# Reading an antibody interface on a bacterial nucleotidyltransferase domain

Q: What is the target?

A: It is a nucleotidyltransferase domain-containing protein from the Bacteroidota/Chlorobiota group; the sequence may be one domain of it. Proteins of this family typically transfer nucleotides onto other molecules.

Target sequence: MVKRHNRAILIAKKYIDHLRKNNIKVEKAYLYGSYANGRAHKDSDIDIVVVSSEFKGSRYDESVRLAKLRRPINLHISPLAYNPKDFTKQNLIPYEAMTNGIRIA

Q: What is the binder, and how are the results obtained?

A: It is an antibody Fv, with a heavy chain (HC) and a light chain (LC), each numbered sequentially. Structures and binding outcomes alike are computed by a model; nothing here is measured.

Starting antibody: VH: QVQLQQSGPDVVRPGVSVKISCKGSGYDFTLYKMHWVKQSHAKSLEWIGVIEPFDDETKYNQKFKGKAAITVDKSSSTAYLELARLTSEDSAIYYCASQYGGIPMAYWGQGTSVTVSS VL: DIVLTQSPATLSVTPGDSVSLSCRASQTVNNYLHWYQQKSHESPRLLIKYASTLLSGIPSRFSGSGSGTDFTLSINSVETEDFGMYFCQQNYNYPLTFGAGTKLELK

Predicted starting complex, target first:
């Protein structure tokens, strides 16, 4: 459990570095879900929220762009893109990430 | 192994302030939120607030706004709780607790007793 | 604020007895409910996370169940080292809140 949690953090940090090398301005990022709370198994998604004011398109389109960048890092990464205006406690995933997630950027 | 070492007990007079420290070791201090909890004589536990060491963002229980101030020093892996204008109602044991592993209050300091007496 | 109501306030038992401790939330907390043990002069110790997940190193005689508003901590065959206070705690919403505790004591 602790080994999977720590490994997911390292993978998530590598992914954020990769996003930055591809000119994505990462303002905040969180690991959330089963890897954040130590309940993951080997086939679980590595759930990552990425917050950037540069995400001006639909959340679907921006998240697909982020997902294309996971390939050299880890295929279990499940990224979600948020603009800061939508990254608020009124939204379920942002609230979970802010309350119970691990801040990785 | 995660360890949270708190400063020793304080006995103070009403009206002064106290600052409690909590030094974390055995984990990456900057990754995980630090919580503060008050335990009164009735053994009740009250959440005071939380700080994100990454950017110093805090959230407070409304009951402790104006009473408590939570800060961190990342370079020393130390969180602080400052309590202002103490009264007898502030006499309690104060705990820090790390959100290490993604679960709030997963690991606890040993507690710091604060006694306010005239 | 989400109020957690624990009952009973005190359980007096003999080692070997099996017991259940109740925690009821004033509104749903889904499974964001955790159980802590606090022995005399010690810090709280996390026993169970997310209603039913036992922490590594915690004896298997401890178990948790429930979701939403009604939660139970069960101890099968209480041992002498189990006496102390038991608290539930929720992290569904800020402010984080605790129950008032159940004292488990020797009869």
């Amino acid at each position: 459990m602790v080994k999977r949690h720590n490994r997911a953090i390292l993978i998530a940090k590598k992914y954020i570095d990769h996003l930055r090398k591809n000119n994505i301005k990462v303002e905040k990022a969180y690991l959330y879900g089963s890897y954040a709370n130590g309940r993951a198994h080997k086939d679980s998604d590595i759930d990552i929220v990425v917050v950037s004011s540069e995400f001006k398109g639909s959340r679907y389109d921006e998240s697909v762009r982020l997902a294309k960048l996971r390939r050299p890092i880890n295929l279990h990464i499940s990224p979600l893109a948020y603009n800061p205006k939508d990254f608020t406690k009124q939204n379920l995933i942002p609230y979970e990430a802010m309350t119970n997630g691990i801040r990785i950027a | 192994q995660v360890q949270l070492q708190q400063s020793g007990p304080d006995v103070v007079r009403p009206g002064v302030s106290v600052k409690i420290s909590c030094k974390g070791s055995g984990y990456d201090f900057t990754l995980y939120k630090m919580h503060w909890v008050k335990q009164s004589h009735a053994k009740s536990l009250e959440w005071i607030g939380v700080i994100e060491p990454f950017d110093d963002e805090t959230k407070y229980n409304q009951k402790f706004k104006g009473k408590a101030a939570i800060t961190v020093d990342k370079s020393s892996s130390t969180a602080y709780l400052e309590l202002a204008r103490l009264t007898s109602e502030d006499s309690a044991i104060y705990y820090c607790a790390s959100q290490y592993g993604g679960i709030p209050m997963a690991y606890w300091g040993q507690g710091t007793s604060v006694t306010v007496s005239s | 604020d989400i109020v957690l109501t624990q009952s009973p306030a005190t359980l007096s038992v003999t080692p070997g007895d099996s017991v259940s401790l109740s925690c009821r939330a004033s509104q749903t907390v889904n499974n964001y409910l955790h159980w802590y043990q606090q022995k005399s002069h010690e810090s709280p110790r996390l026993l169970i996370k997310y209603a039913s997940t036992l922490l590594s190193g915690i004896p298997s005689r401890f178990s948790g169940s429930g979701s939403g508003t009604d939660f139970t901590l069960s101890i099968n065959s209480v041992e002498t080292e189990d006496f102390g206070m038991y608290f539930c705690q929720q992290n569904y919403n800020y402010p984080l809140t605790f129950g008032a505790g159940t004292k488990l004591e020797l009869k």

Q: What does the site look like?

A: The target offers a mixed surface. H5, N6 and I9 lie on one helix, A36 and N37 on another, and Y95, M98, T99 and N100 on a third. Strand residues K28 and I102 to A105 add greasy and positively charged patches, while loop residues G38, R39 and G101 expose backbone. In each round, mutations are made to the best design so far, called the parent.

## The CDR-H3 and CDR-L3 tips

Q: Round 1. Would swapping the parent for the HC Q99→R variant improve the predicted hit against the target?

A: Yes, the model predicts an improvement, and R99 is carried forward. In CDR-H3, Q99 hydrogen-bonds to the backbone of target T99. R99 instead reaches the backbone of A36, N100 and G101 and lies against I102. Arginine's longer, charged side chain probably suits this exposed backbone. LC Y50 also gains a hydrogen bond to N37.

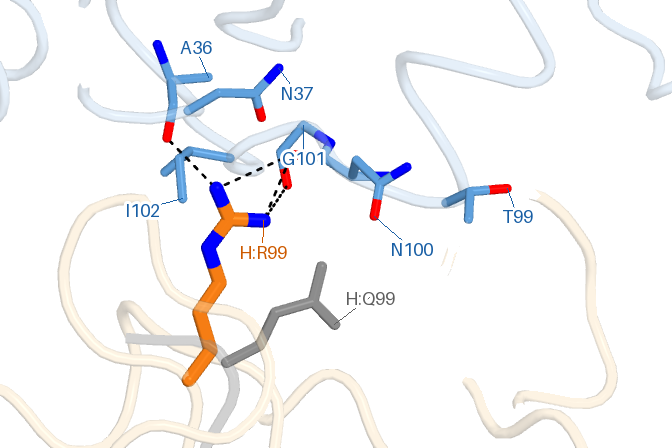
HC Q99→R in close-up, with the old side chain gray, the new one orange and target residues A36, N37, T99, N100, G101 and I102 blue. These views use one predicted model apiece and draw its polar contacts as dashes; only those that persist from model to model count as bonds in the text.

Q: Round 2. Say whether LC Y92→L with LC N93→I raises predicted binding.

A: It does, and both mutations join the parent. These CDR-L3 residues sit at the edge of the contact: position 92 grazes target Y95 and T99, position 93 grazes Y95, and both do so before and after. The contacts therefore leave the gain unexplained, and the pair can't be split.

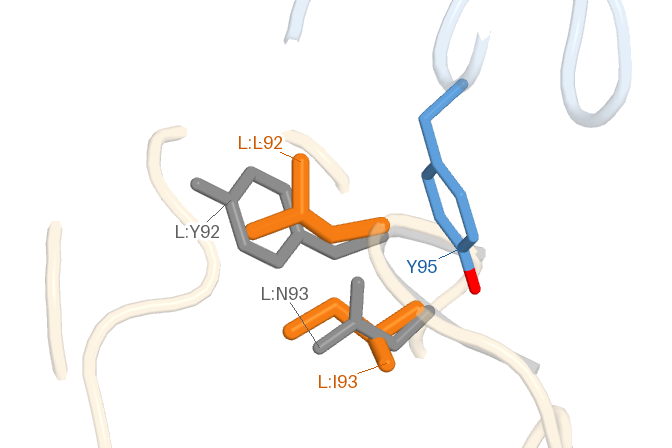
LC Y92→L and N93→I in close-up, beside target residue Y95.

## CDR-H1, CDR-H2 and the light-chain pocket

Q: Round 3. In which direction does HC K33→Y with LC N91→S push predicted binding?

A: Downward, by a large margin, so the parent stays. In the parent, K33 in CDR-H1 hydrogen-bonds to the backbone of target M98 and T99, while LC N91 in CDR-L3 bonds to N100 through both side chain and backbone. The model can't place the variant reliably, so its new contacts are unknown. Losing lysine's flexible, charged chain may hurt, but the round doesn't separate the two mutations.

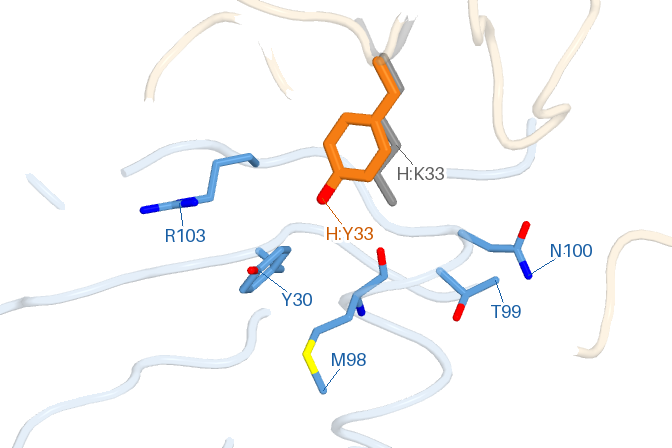
HC K33→Y laid onto the earlier design's pose, near target residues Y30, M98, T99, N100 and R103.

Q: Round 4. Assess whether the HC K33→A, LC N91→K variant is likely to gain or lose affinity for the target.

A: It is likely to lose affinity, and heavily; the parent stays. A33 makes no lasting contact, so the bonds to the backbone of M98 and T99 disappear. LC K91 keeps its backbone bond to N100 and adds a side-chain bond to the backbone of T99, while LC K49 gains one to the backbone of N37. Alanine is probably too short to replace lysine, though K91 could share the blame.

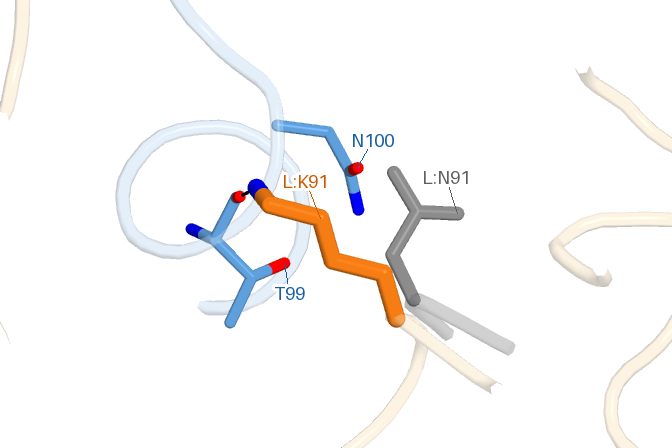
LC N91→K in close-up, with target residues T99 and N100.

Q: Round 5. True or false: compared with the parent, LC Y32→F with LC Y50→R changes predicted binding to the target very little.

A: False; predicted binding deteriorates sharply, and neither mutation is kept. In the parent, Y32 in CDR-L1 hydrogen-bonds to target E96 and touches N100, while Y50 in CDR-L2 rests against N37 and R39. The variant has no dependable pose. Placing a positive arginine near positive R39 is a plausible problem, but Y32→F is not cleared.

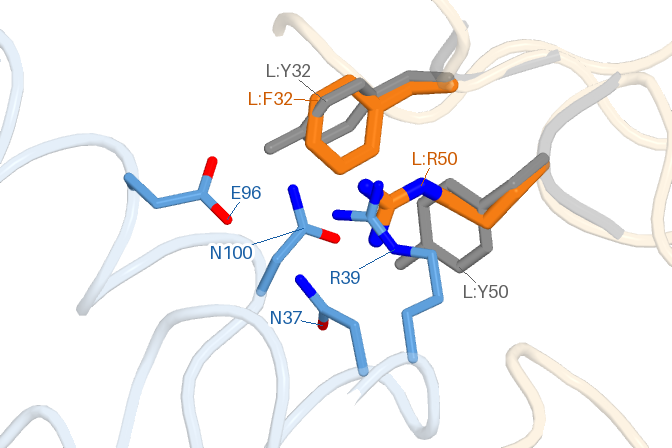
LC Y32→F and Y50→R laid onto the earlier design's pose, around target residues N37, R39, E96 and N100.

Q: Round 6. Would swapping the parent for the HC F54→G, LC N91→S variant improve the predicted hit against the target?

A: No, it is a large predicted setback, and the parent stays. F54 in CDR-H2 covers target R103 and A105; G54 has no side chain to do so. LC S91 keeps both kinds of bond to N100. New bonds also form, including a salt bridge from HC E57 to R103, yet they don't rescue the prediction. The lost aromatic surface is the likelier cause, though the round doesn't isolate it.

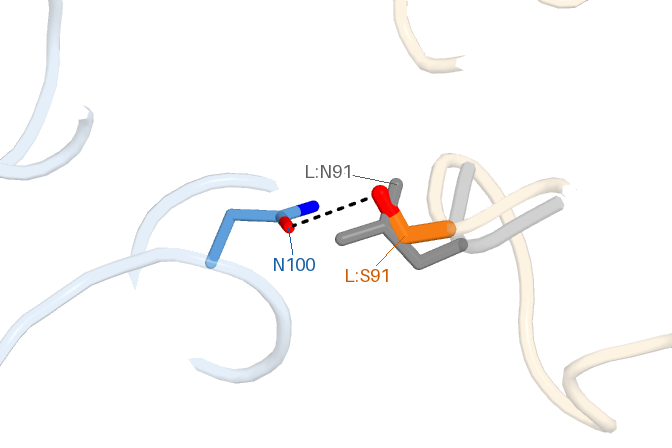
LC N91→S in close-up, next to target residue N100.

Q: Round 7. Say whether LC Y32→N with LC Y94→S raises predicted binding.

A: It doesn't; it lowers it greatly, and the parent stays. Y32 bonds to target E96 and touches N100, while Y94 in CDR-L3 leans on T99 and makes a backbone bond to Y95. No trustworthy pose emerges for the variant. Both mutations remove an aromatic ring, which may cost contact area, but their shares are unknown.

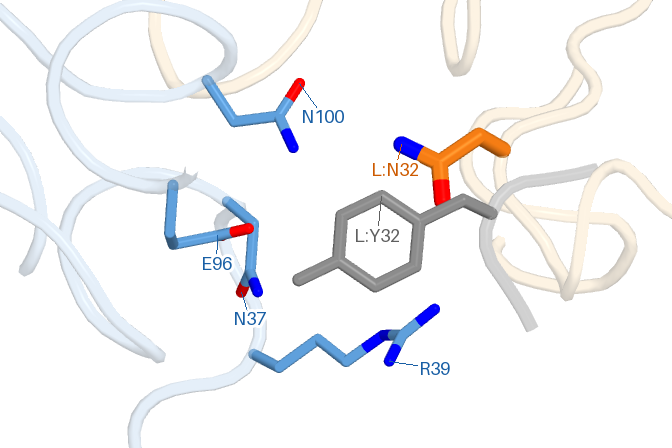
LC Y32→N in close-up, with target residues N37, R39, E96 and N100.

## The CDR-H3 glycines and their light-chain neighbors

Q: Round 8. In which direction does HC G102→N with LC Y32→F push predicted binding?

A: Downward, so the parent stays. G102 in CDR-H3 only brushes target H5, A36, N37 and G38; N102 presses against N37 and G38. LC F32 keeps N100 but loses the bond to E96, and LC Y50 loses its contact with R39. The extra bulk at 102 may disturb a close fit, but the fault could lie with either mutation.

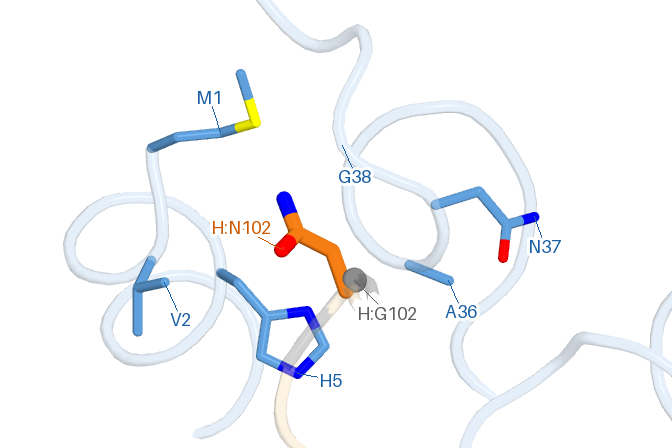
HC G102→N in close-up, facing target residues M1, V2, H5, A36, N37 and G38.

Q: Round 9. Assess whether the HC G102→R, LC N31→Q, LC Y50→R, LC Y94→K variant is likely to gain or lose affinity for the target.

A: It is likely to lose a great deal of affinity, and the parent stays. G102 and LC N31 make only marginal contacts, but Y50 sits on target N37 and R39, and Y94 on T99. The variant can't be placed with confidence. Three added positive charges near a site containing R39 may be unfavorable, though four mutations at once assign no individual blame.

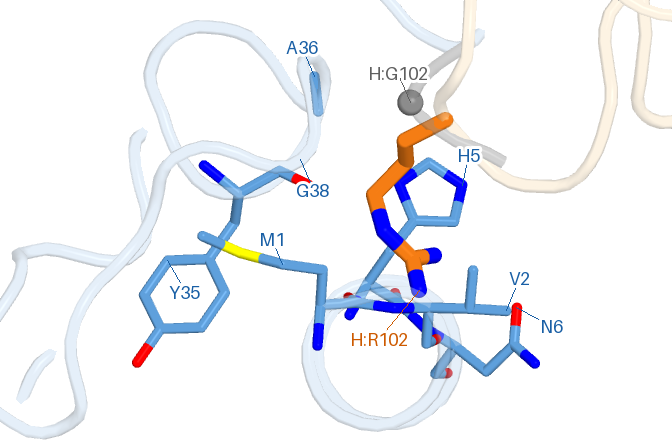
HC G102→R laid onto the earlier design's pose, near target residues M1, V2, H5, N6, Y35, A36 and G38.

Q: Round 10. True or false: compared with the parent, HC R99→P with LC N31→S changes predicted binding to the target very little.

A: False; predicted binding improves, and both mutations are carried forward. Yet P99 gives up R99's bonds to the backbone of A36 and N100 and its contact with I102, and LC S31 has no stable contact. HC K33 trades the backbone of T99 for that of G101, LC K49 gains a bond to the backbone of G38, and LC Y32 loses N100. These contacts don't clearly explain the gain.

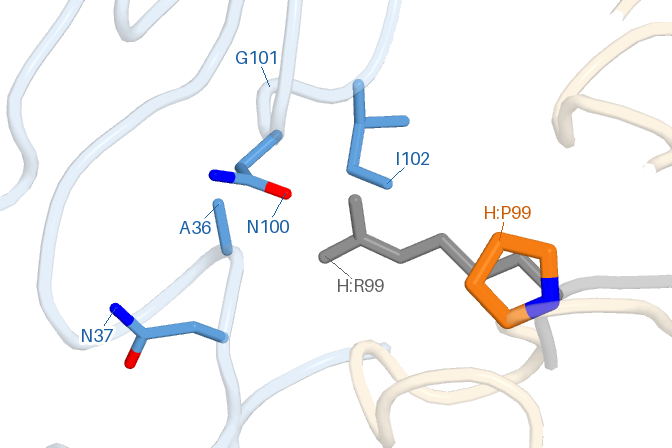
HC R99→P in close-up, with target residues A36, N37, N100, G101 and I102.

Q: Round 11. Would swapping the parent for the HC E52→I, LC Y32→V variant improve the predicted hit against the target?

A: No, a large setback is predicted, and the parent stays. E52 in CDR-H2 only skims target R103, while LC Y32 bonds to and rests on E96. The variant's pose is unreliable. Valine lacks both the ring and the hydroxyl of tyrosine, a plausible loss, but E52→I also removes a negative charge near R103.

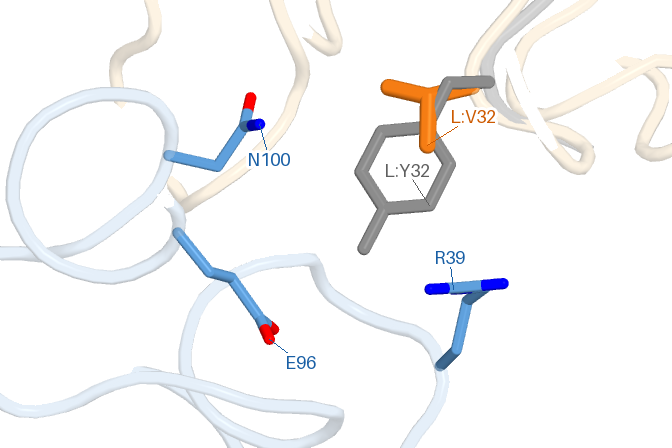
LC Y32→V in close-up, with target residues R39, E96 and N100.

## The heavy-chain edge and the light-chain center

Q: Round 12. Say whether HC L31→Y with HC K33→R raises predicted binding.

A: It doesn't; it lowers it, and the parent stays. L31 in CDR-H1 touches target I9 and I102; Y31 keeps I9, drops I102, and both touches and bonds to K13. R33 holds the backbone of M98 and G101, adds that of A97 and T99, and rests on T99. HC F54 also gains I104. More contacts accompany a worse prediction, so the contacts don't explain it.

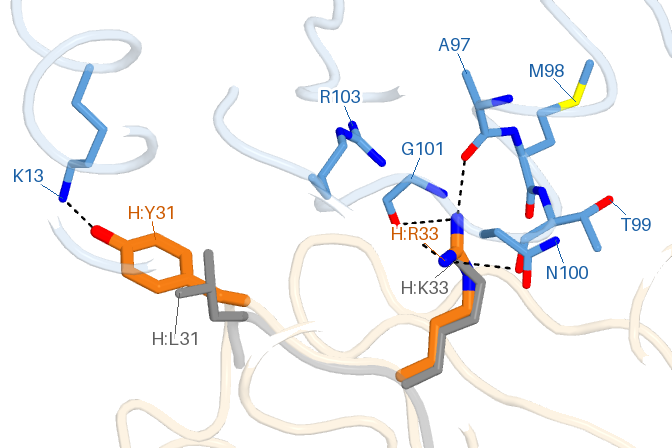
HC L31→Y and K33→R in close-up, among target residues K13, A97, M98, T99, N100, G101 and R103.

Q: Round 13. In which direction does HC G101→N with LC Y50→A push predicted binding?

A: Sharply downward, so the parent stays. G101 in CDR-H3 lightly meets target H5, while N101 presses on N37 and G38. LC A50 loses Y50's contacts with N37 and R39. HC E57 gains a salt bridge with K28, but LC K49 loses the backbone of G38, and LC N91 loses its backbone bond to N100. Alanine is probably too small to fill tyrosine's place, though G101→N may contribute.

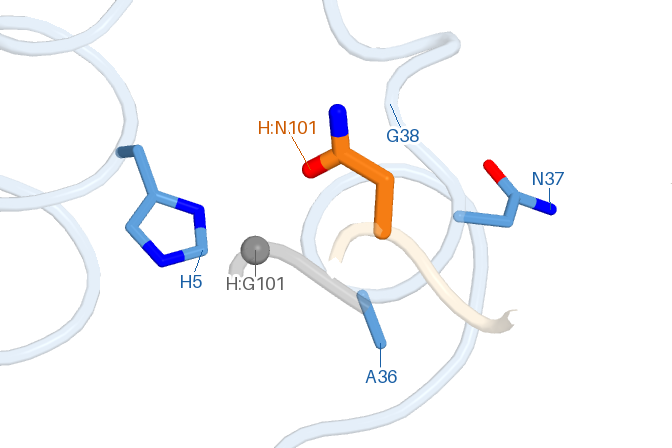
HC G101→N, with the old binder laid onto the new pose, near target residues H5, A36, N37 and G38.

Q: Round 14. Assess whether the HC P99→R, LC Y32→F, LC N91→S, LC L96→F variant is likely to gain or lose affinity for the target.

A: It is likely to gain affinity, and all four mutations are carried forward. R99 again bonds to the backbone of target A36, N100 and G101 and touches I102. LC F32 swaps E96 for N100, S91 keeps only its backbone bond to N100, and F96 now meets T99. HC K33 trades the backbone of G101 for that of T99, LC I93 gains Y95, and LC K49 loses the backbone of G38. The restored arginine contacts and the added ring at 96 may help, but no single mutation earns the credit.

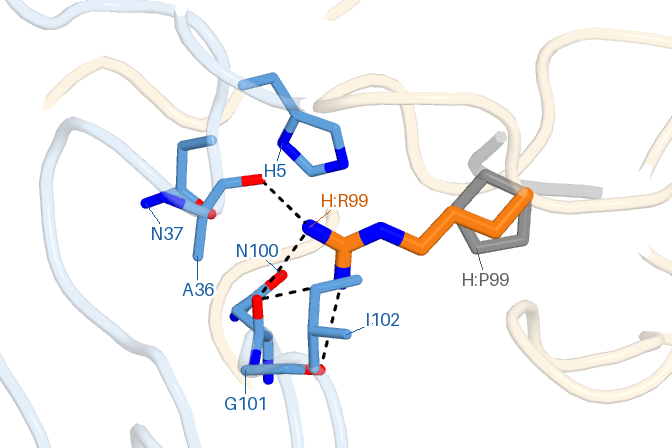
HC P99→R in close-up, with target residues H5, A36, N37, N100, G101 and I102.

Q: Round 15. True or false: compared with the parent, HC L31→K, HC Y32→H, HC F54→Q and LC S91→K together change predicted binding to the target very little.

A: False; predicted binding deteriorates greatly, and the parent stays. L31 covers target I9 and I102, Y32 bonds to H5 and touches I102, F54 covers R103 and A105, and LC S91 makes a backbone bond to N100. The variant has no credible pose. Putting charged or polar groups where greasy ones meet I9, I102 and A105 is a likely handicap, but the four effects are inseparable.

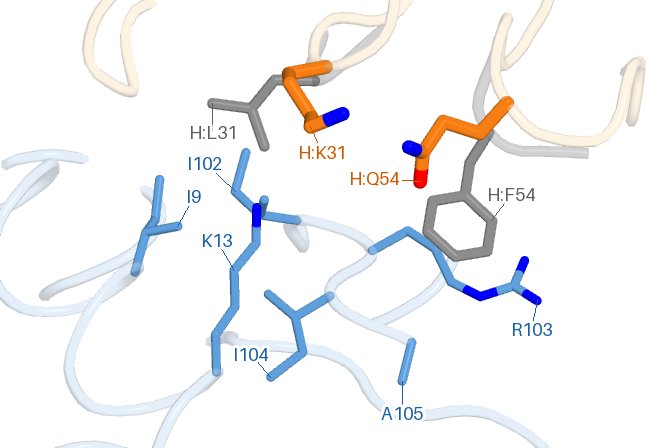
HC L31→K and F54→Q laid onto the earlier design's pose, near target residues I9, K13, I102, R103, I104 and A105.

## The whole interface

Q: Which design is best overall?

A: The round 14 design, predicted to bind far better than the starting antibody. Whether it really binds is unknown.

Final antibody: VH: QVQLQQSGPDVVRPGVSVKISCKGSGYDFTLYKMHWVKQSHAKSLEWIGVIEPFDDETKYNQKFKGKAAITVDKSSSTAYLELARLTSEDSAIYYCASRYGGIPMAYWGQGTSVTVSS VL: DIVLTQSPATLSVTPGDSVSLSCRASQTVNSFLHWYQQKSHESPRLLIKYASTLLSGIPSRFSGSGSGTDFTLSINSVETEDFGMYFCQQSLIYPFTFGAGTKLELK

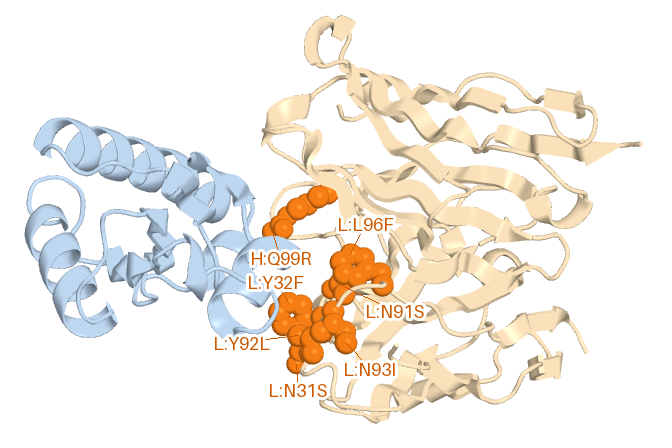
The whole final complex, with the target pale blue, the binder pale orange and side chains that differ from the start shown as orange spheres.

Q: What does this target want from a binder?

A: On the heavy chain, the predictions favor a greasy leucine at 31 against I9 and I102, lysine at 33 for the backbone around M98 and T99, and phenylalanine at 54 over R103 and A105. Every replacement tried at these positions loses, though always alongside another mutation. D55 forms a salt bridge with R103 but is never tested. At 99, arginine reaches the most backbone, yet proline also appears in an improved design, so arginine is favored rather than essential. Glycines at 101 and 102 look safest, since bulkier replacements appear only in losing combinations.

On the light chain, tyrosine at 50 beside N37 and R39 is favored over arginine or alanine, and tyrosine at 94 over serine or lysine. An aromatic residue suits 32: asparagine and valine appear only in large losses, while phenylalanine has mixed results and sits in the best design. Serine at 91 has an equally mixed record, but lysine there loses both times. Leucine at 92 and isoleucine at 93 help as a pair, and phenylalanine at 96 comes with a gain. The main things to avoid are added positive charge near R39, lost aromatic surface, and the assumption that more contacts mean stronger predicted binding.